The starting design is an antibody Fv directed at XtrA, a protein of the phage-like element PBSX in Bacillus subtilis. It has no reliably predicted position on the target, so there are no contacts to describe at the outset. All structures and binding effects here come from computation, not from measurement.

Target sequence: MIHPKKLLHIDSVTLKSQLEDGKIRVIIVDGIKQEAWITEAPEHGKTLVETRKGDLARVEFEIGYKLN

Starting Fv: VH: EVQLLESGGGLVQPGGSLRLSCAASGFTFSSYFMSWVRQAPGKGLEWVSSISGSGGYTYYADSVKGRFTISRDNSKNTLYLQMNSLRAEDTAVYYCARSTDKIEFALGGFDVWGQGTTVTVSS VL: QAVLTQPASLSASPGASASLTCTLRSGINVGEYAIYWYQQKPGSPPQYLLRYYSDSLKQQGSGVPSRFSGSKDASANAGILLISGLQSEDEADYYCMITLNFSDVFGGGTKLTVL

The two are predicted to dock like this:
Amino acid sequence: MIHPKKLLHIDSVTLKSQLEDGKIRVIIVDGIKQEAWITEAPEHGKTLVETRKGDLARVEFEIGYKLN
Amino acid sequence: EVQLLESGGGLVQPGGSLRLSCAASGFTFSSYFMSWVRQAPGKGLEWVSSISGSGGYTYYADSVKGRFTISRDNSKNTLYLQMNSLRAEDTAVYYCARSTDKIEFALGGFDVWGQGTTVTVSS
Amino acid sequence: QAVLTQPASLSASPGASASLTCTLRSGINVGEYAIYWYQQKPGSPPQYLLRYYSDSLKQQGSGVPSRFSGSKDASANAGILLISGLQSEDEADYYCMITLNFSDVFGGGTKLTVL
Repeated sequence: MIHPKKLLHIDSVTLKSQLEDGKIRVIIVDGIKQEAWITEAPEHGKTLVETRKGDLARVEFEIGYKLN
Repeated sequence: EVQLLESGGGLVQPGGSLRLSCAASGFTFSSYFMSWVRQAPGKGLEWVSSISGSGGYTYYADSVKGRFTISRDNSKNTLYLQMNSLRAEDTAVYYCARSTDKIEFALGGFDVWGQGTTVTVSS
Repeated sequence: QAVLTQPASLSASPGASASLTCTLRSGINVGEYAIYWYQQKPGSPPQYLLRYYSDSLKQQGSGVPSRFSGSKDASANAGILLISGLQSEDEADYYCMITLNFSDVFGGGTKLTVL
């Protein structure tokens, strides 16, 4: 089950440790709250970062399949 | 050869200001996080501040927030530290340091160090 | 409680090994952090030795001899710098460092004496 995870620190080696073979990840760095988040991108689709009044609100996924 | 050379240290009274510079050569300056690390006489190392290659991300130790400003001029290959409202506790050798990695938003270790410049805050 | 704790001093004989510890505060798990190590000789700036996160994610500093190596002791919640085949020029101060939150934090340093 893929959930956005909050990163407790932003260090180059620690970020590299979050990488797994064969996965694309999206990292969101929030300079306002001094936070970072990581999520796995879907195999097919879009990863959407929603902000509200300039603050990070949520991460959404659009996943579609061709029918022909 | 990669080189970092600090300057701008000196004697200053409490409440005063100084601006430190670090001239960089031998590498693509704009690609690296640059940092200031200080060492008080007879004491250990203390991280002060870091700035990303583009200048878009800056980080400060709690002890200097609001008083110190890190900046860089990539056209001059120069790192700066503006130090305001100086206190006796800021007395130290200040080192310029280059990051171990080229990740724009992430802190890291320091693989190249300058020789340091001495700041003394005394009445 | 300090974030990183290092013993103030350590002595070892030439040719022996020295194991320098860097213990993380309770509640900060060593398995989650890269441990950076630096050497500083009197009158000189620090020099980068190595970093250790895991055997697959480690880095030796440029020109640093292989007799310097890093590891972790999970049961002690500590990073370890091992110096084998000690030489007189290894006499120095040694600092560990981690990135915690959005800050770099050094240990207090260990003075290694080679007698």

Residues are numbered sequentially along each chain, not by an antibody numbering scheme. Each design is made from the running best and compared with it.

## Design 1: light-chain E32S

Light-chain E32S, in CDR-L1, is computed to be neutral. Serine shortens the side chain and removes a negative charge, but the Fv has no settled placement with either residue, so contacts cannot explain the result. The starting design remains the running best.

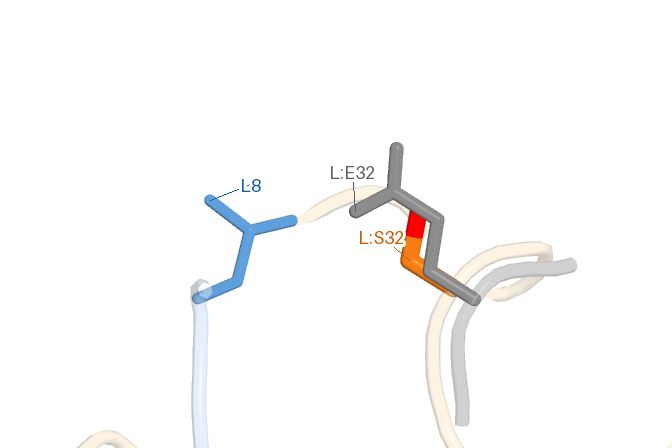
Light-chain E32S is shown near target L8, with the old side chain in gray, the new one in orange and the target in blue. In every panel, a dashed line is a polar contact in that particular model; only those that persist from model to model count as bonds in the text.

## Design 2: light-chain Y53L

In CDR-L2, light-chain Y53L is computed to be slightly favorable. The Fv now takes a defined position, with the leucine resting against target V13 in the helix that includes S12 to S17. A compact aliphatic side chain may fit this valine better than a long phenol does, although the tyrosine has no dependable contacts to compare. The edit is carried forward.

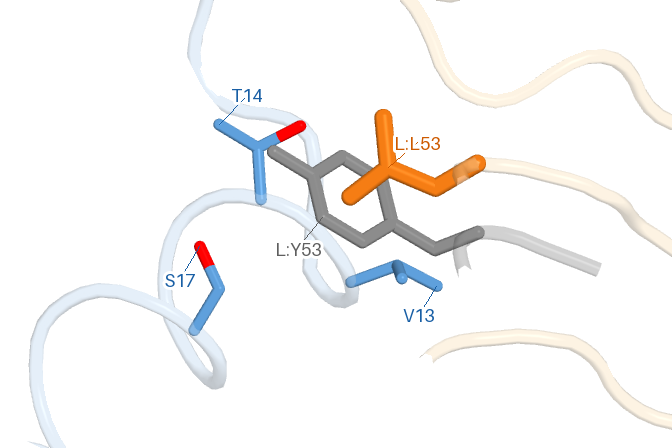
Light-chain Y53L is shown with target V13, T14 and S17.

## Design 3: light-chain Y36H

Light-chain Y36H, in CDR-L1, is computed to be probably unfavorable. The tyrosine lies against target D11, the loop residue just before the helix, and forms a hydrogen bond to it. With histidine, the placement of the Fv becomes uncertain again. The shorter side chain may be unable to reach the aspartate as the tyrosine does. Light-chain Y36 stays.

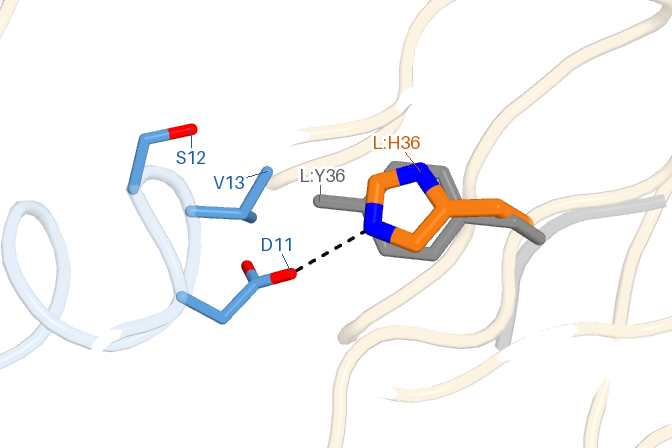
Light-chain Y36H is shown with target D11, S12 and V13.

## Design 4: heavy-chain D101S

The CDR-H3 edit heavy-chain D101S is computed to be favorable. The aspartate contacts target S12 and K16, with a hydrogen bond to the first and a salt bridge to the second, whereas serine only grazes S12. Elsewhere, light-chain T99 gains contact with target I10, light-chain F102 reaches target A36, and light-chain R51 no longer sits close to the like charge of target K16.

One reading is that giving up the polar contacts lets the Fv settle into better packing with less repulsion. Exposed salt bridges often contribute little, because both charges are already well served by water. This design becomes the running best.

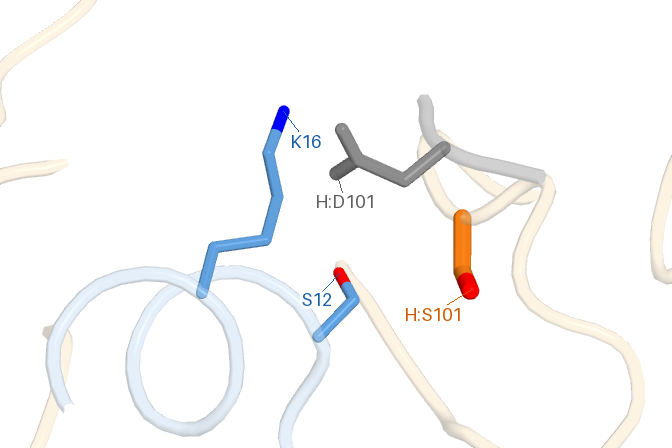
Heavy-chain D101S is shown with target S12 and K16.

## Design 5: light-chain N101G

Light-chain N101G, in CDR-L3, is computed to be favorable. The asparagine forms main-chain hydrogen bonds with the backbone of target L8 and I10, and also bonds to the backbone of target Q34. Glycine loses the Q34 bond but keeps the pairing with the loop. The useful part of this residue therefore seems to be its backbone, and glycine's small size and conformational freedom may let it pair with less strain. The glycine is carried forward.

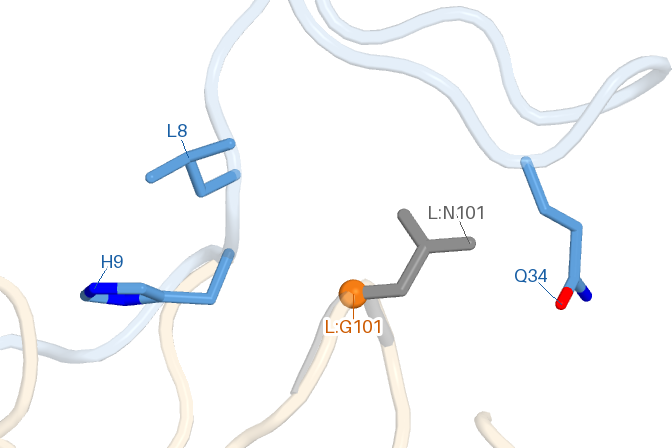
Light-chain N101G is shown with target L8, H9 and Q34.

## Design 6: light-chain I28F and E32Q

Together, the CDR-L1 edits light-chain I28F and E32Q are computed to be neutral. Position 28 makes no consistent contact with the target as either residue. At position 32, glutamine keeps the glutamate's packing against target L8 and its backbone hydrogen bond to target H9, which suggests that neither needs the charge. Light-chain T99 gains contact with target H9, with no evident benefit. Neither edit is kept.

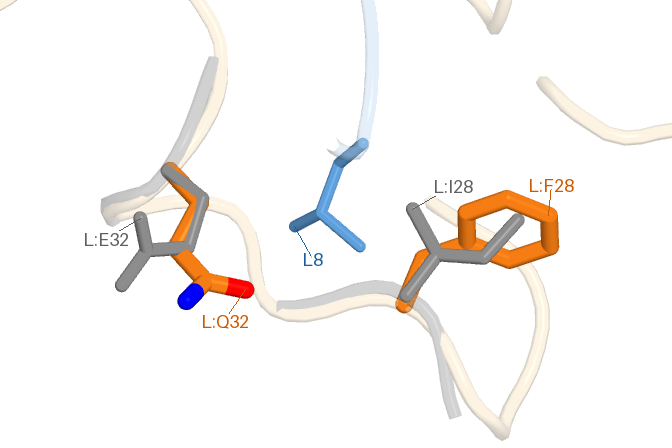
Light-chain E32Q and I28F are shown with target L8.

## Design 7: heavy-chain F33S and light-chain Y33F

Pairing heavy-chain F33S in CDR-H1 with light-chain Y33F in CDR-L1 is computed to be slightly favorable. The heavy-chain position has no persistent target contact before or after. The light-chain ring lies against target H9 with or without its hydroxyl, and light-chain T99 also comes into contact with H9. These small changes do not show which edit is responsible. Both enter the running best.

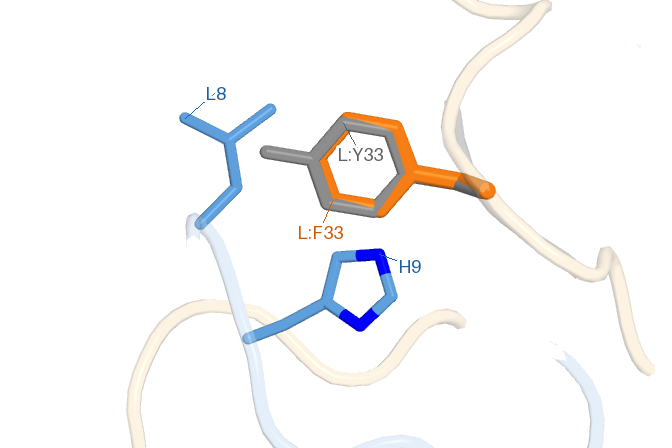
Light-chain Y33F is shown with target L8 and H9.

## Design 8: heavy-chain S101D

Returning to aspartate in CDR-H3 with heavy-chain S101D is computed to be unfavorable. It makes fuller contact with target S12 than serine does, but the earlier salt bridge does not return. Heavy-chain F105 gains target I10 and light-chain L57 gains target S17. Against that, heavy-chain I103 loses target S12, light-chain L53 loses target V13, and light-chain F102 loses target A36.

As in design 4, aspartate appears to shift the wider interface into a poorer fit. Serine is now preferred in both directions of the comparison, and it stays.

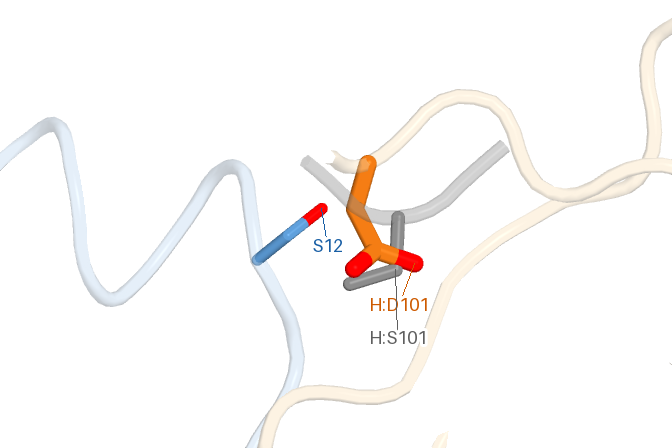
Heavy-chain S101D is shown with target S12.

## Design 9: light-chain L100V and F102Y

In CDR-L3, the combination of light-chain L100V and F102Y is computed to be unfavorable. Position 100 only brushes target L8 and H9 as either residue. Light-chain F102 covers target I10 and the strand residues V29, Q34, E35 and A36. Tyrosine adds hydrogen bonds to the backbone of target D30 and E35 but loses A36, while light-chain T99 loses target I10.

The new bonds may not repay the cost of burying a hydroxyl and disturbing the packing, though the valine could also contribute. Both edits are dropped.

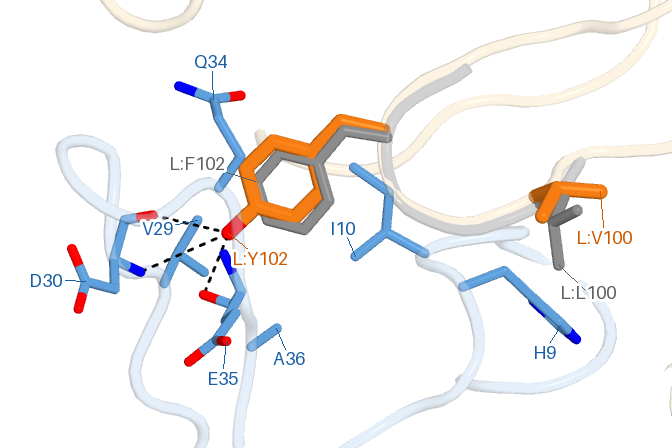
Light-chain F102Y and L100V are shown with target H9, I10, V29, D30, Q34, E35 and A36.

## Design 10: light-chain F33Y

Light-chain F33Y, which restores the hydroxyl in CDR-L1, is computed to make no appreciable difference. Either ring sits against target H9. Light-chain T99 loses its contact with that histidine, while heavy-chain Y57, heavy-chain F105 and light-chain L57 gain target V29, I10 and S17, respectively. The position seems to accept both aromatics, so the slight gain in design 7 cannot be assigned simply to removing the hydroxyl. The running best keeps phenylalanine.

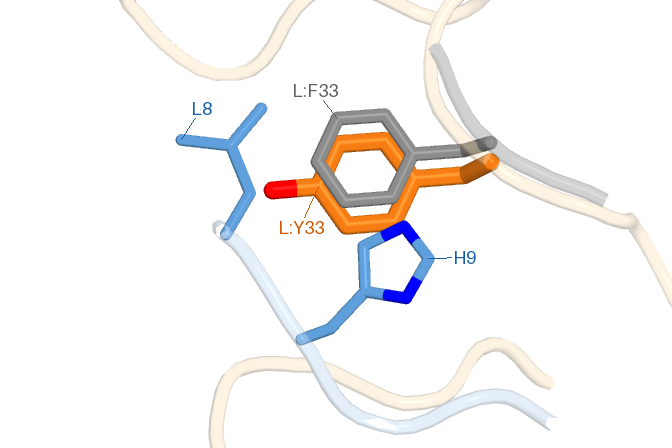
Light-chain F33Y is shown with target L8 and H9.

## Design 11: heavy-chain K102Y

The effect of heavy-chain K102Y, in CDR-H3, is computed to be neutral. Lysine and tyrosine both make only glancing contact with target S12. This exchange of a charge for an aromatic ring probably matters little because the side chain is at the margin of the interface. The lysine is retained.

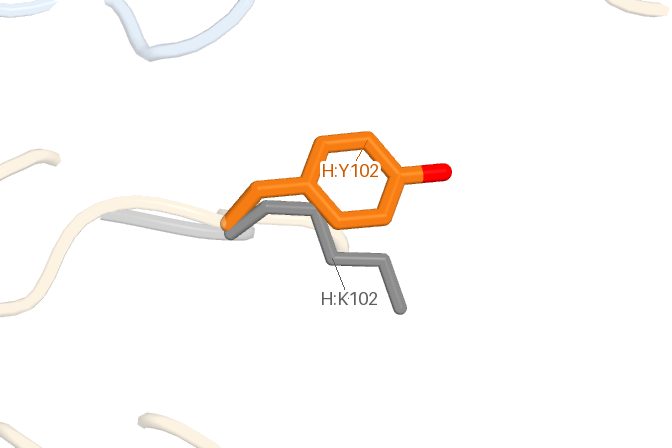
Heavy-chain K102Y is shown, with no target residue near enough to be drawn.

## Design 12: light-chain F33V and G101V

Light-chain F33V in CDR-L1 and G101V in CDR-L3 are together computed to be strongly unfavorable. In the running best, the phenylalanine rests on target H9 and the glycine pairs with the backbone of target L8 and I10. With both valines, the Fv can no longer be placed reliably.

A beta-branched side chain at position 101 could obstruct the backbone pairing, and valine at position 33 removes the ring that meets the histidine. Either or both may account for the loss, and neither is kept.

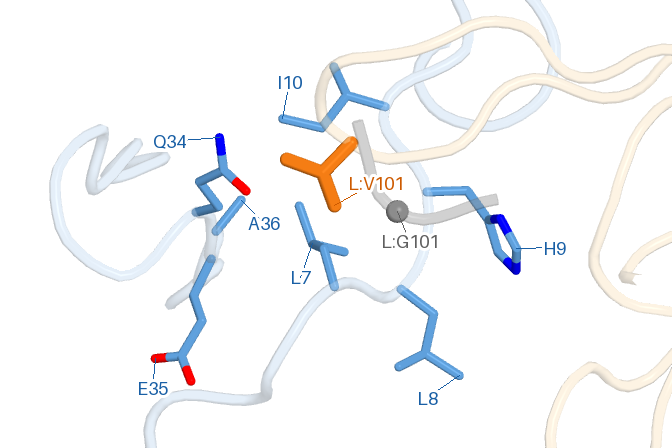
Light-chain G101V is shown with target L7 to I10 and Q34 to A36.

## Design 13: heavy-chain Y57N, light-chain I28F and D104Q

As a group, heavy-chain Y57N in CDR-H2, light-chain I28F in CDR-L1 and light-chain D104Q in CDR-L3 are computed to be slightly favorable. None of these positions holds a stable contact with the target before or after, so the contacts do not explain the gain. An indirect effect on loop shape or charge is possible, but no single edit can take the credit. All three are carried forward.

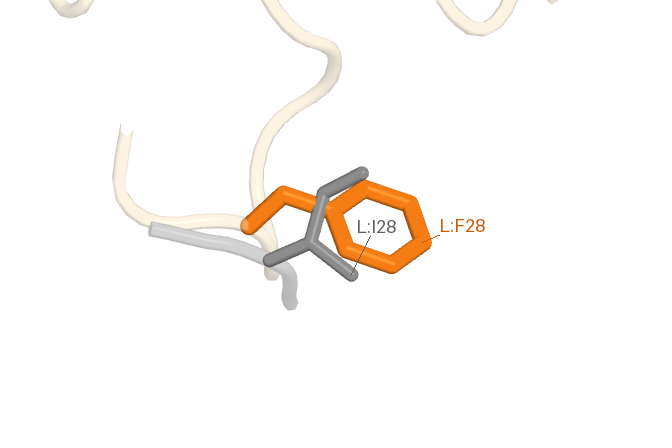
Light-chain I28F is shown, with no target residue close enough to appear.

## Design 14: light-chain E32N

In CDR-L1, light-chain E32N is computed to be neutral. Asparagine keeps the backbone hydrogen bond to target H9 but no longer packs against L8. Light-chain L57 gains contact with target S17, and the heavy-chain framework residue K65 loses its hydrogen bond to target Q34. Along with the serine and glutamine designs, this suggests that length and charge matter little among the polar residues tried here. The running best is unchanged.

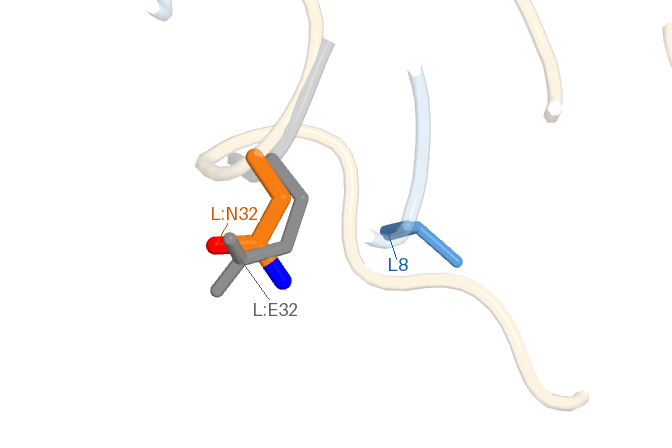
Light-chain E32N is shown with target L8.

## Design 15: heavy-chain S101D, light-chain F33Y and G101S

Combining heavy-chain S101D with light-chain F33Y and G101S is computed to be strongly unfavorable. Beforehand, heavy-chain S101 skims target S12, light-chain F33 contacts target L8 and H9, and light-chain G101 pairs with the target loop. Afterward, the Fv has no dependable position.

Alone, the aspartate is unfavorable and the tyrosine neutral in earlier designs, so the larger loss casts suspicion on replacing the glycine. That remains an inference, since the edits may interact and asparagine at that position does support backbone pairing. All three edits are discarded.

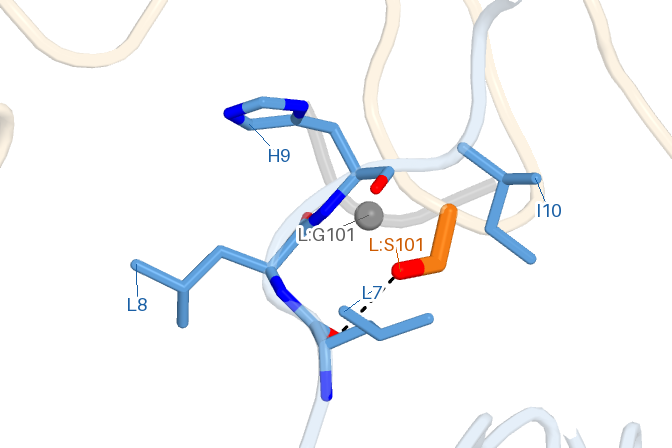
Light-chain G101S is shown with target L7, L8, H9 and I10.

## Design 16: heavy-chain A106I

Heavy-chain A106I, in CDR-H3, is computed to be strongly unfavorable. Alanine contacts only target S12, whereas isoleucine reaches I10, D11, S12 and L15. Light-chain A34 also gains target V13, and light-chain L57 gains target K16 and S17. However, heavy-chain I103 loses target S12, heavy-chain F105 loses target L15, and heavy-chain K65 loses its bond to target Q34.

The added contacts probably reflect crowding, with the branched side chain displacing its neighbors from a surface they already fit. The alanine stays.

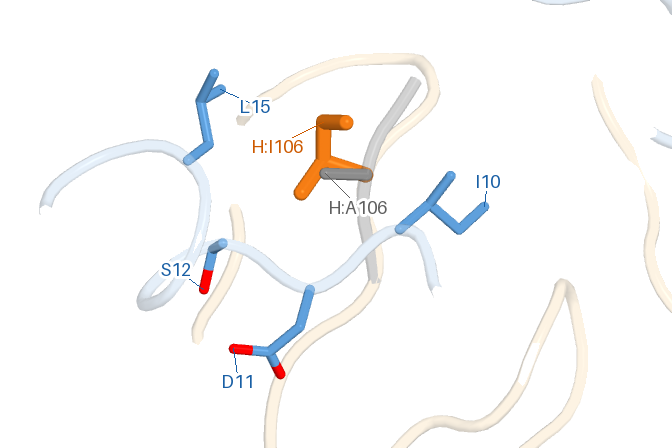
Heavy-chain A106I is shown with target I10, D11, S12 and L15.

## Design 17: light-chain F102H

The CDR-L3 edit light-chain F102H is computed to be strongly unfavorable. Histidine still contacts target I10, Q34 and E35 and adds a hydrogen bond to the Q34 backbone, but it loses V29 and A36. Light-chain E32 loses its contacts with target L8 and H9, and heavy-chain K65 loses its bond to target Q34. New contacts from heavy-chain I103 to target K16, and from heavy-chain F105 to target L7 and I10, do not compensate.

A smaller, more polar ring seems poorly suited to this largely hydrophobic patch. That agrees with design 9, where tyrosine also trades packing for hydrogen bonds. Phenylalanine is retained.

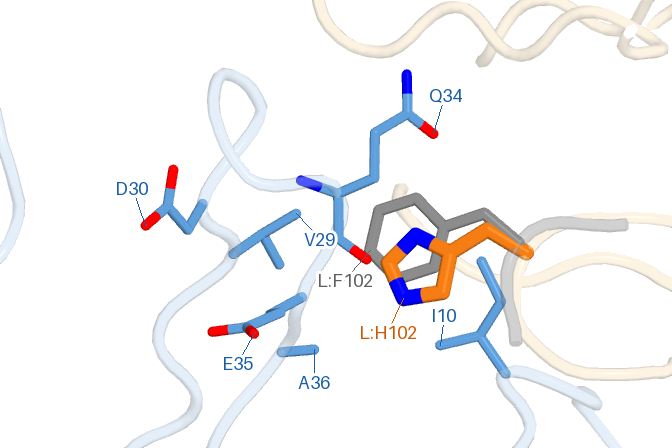
Light-chain F102H is shown with target I10, V29, D30, Q34, E35 and A36.

## The final design and what the target wants

Design 13 is the best overall, and its predicted binding is far more favorable than that of the start. It carries heavy-chain F33S, Y57N and D101S, with light-chain I28F, Y33F, Y53L, N101G and D104Q. Its interface is modelled with moderate confidence.

Final Fv: VH: EVQLLESGGGLVQPGGSLRLSCAASGFTFSSYSMSWVRQAPGKGLEWVSSISGSGGNTYYADSVKGRFTISRDNSKNTLYLQMNSLRAEDTAVYYCARSTSKIEFALGGFDVWGQGTTVTVSS VL: QAVLTQPASLSASPGASASLTCTLRSGFNVGEFAIYWYQQKPGSPPQYLLRYLSDSLKQQGSGVPSRFSGSKDASANAGILLISGLQSEDEADYYCMITLGFSQVFGGGTKLTVL

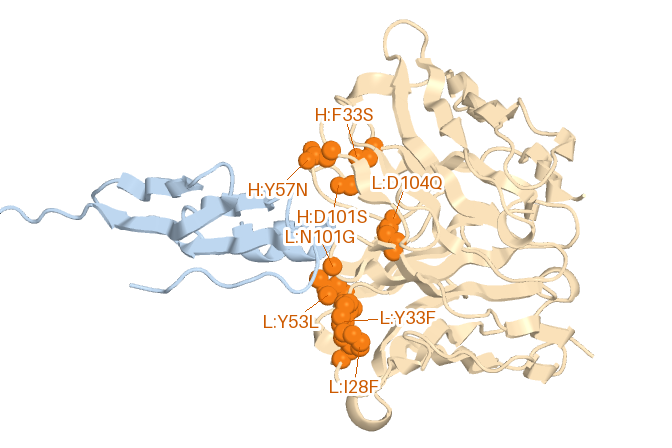
The final complex is shown with the target in pale blue, the binder in pale orange and the side chains that differ from the start as orange spheres.

The predictions favor a binder that holds the target's L8 to S12 stretch through its backbone. Light-chain G101 pairs with target L8 and I10, and heavy-chain L107 pairs with target I10 and S12. Light-chain T99 and heavy-chain Y59 and I103 pack along the same stretch, while heavy-chain F105 covers target L15, I27 and V29. Of these binder positions, only light-chain 101 is tested by edits. There glycine outperforms asparagine, and valine and serine each appear in a strongly unfavorable combination.

Around this core, the predictions favor phenylalanine at light-chain 102 for the patch formed by target I10, V29 and A36. They slightly favor leucine at light-chain 53 against target V13, and probably tyrosine at light-chain 36 for its bond to target D11. Either phenylalanine or tyrosine serves at light-chain 33 against target H9. Beside target S12, small uncharged residues do best, with serine at heavy-chain 101 and alanine at heavy-chain 106. Light-chain 32 and heavy-chain 102 tolerate the substitutions tried.

The predictions argue against aspartate at heavy-chain 101, branched bulk at heavy-chain 106, a more polar ring at light-chain 102 and replacement of the glycine at light-chain 101. On this target, an extra hydrogen bond or contact is not expected to improve binding if it disturbs the backbone pairing or the hydrophobic packing around it.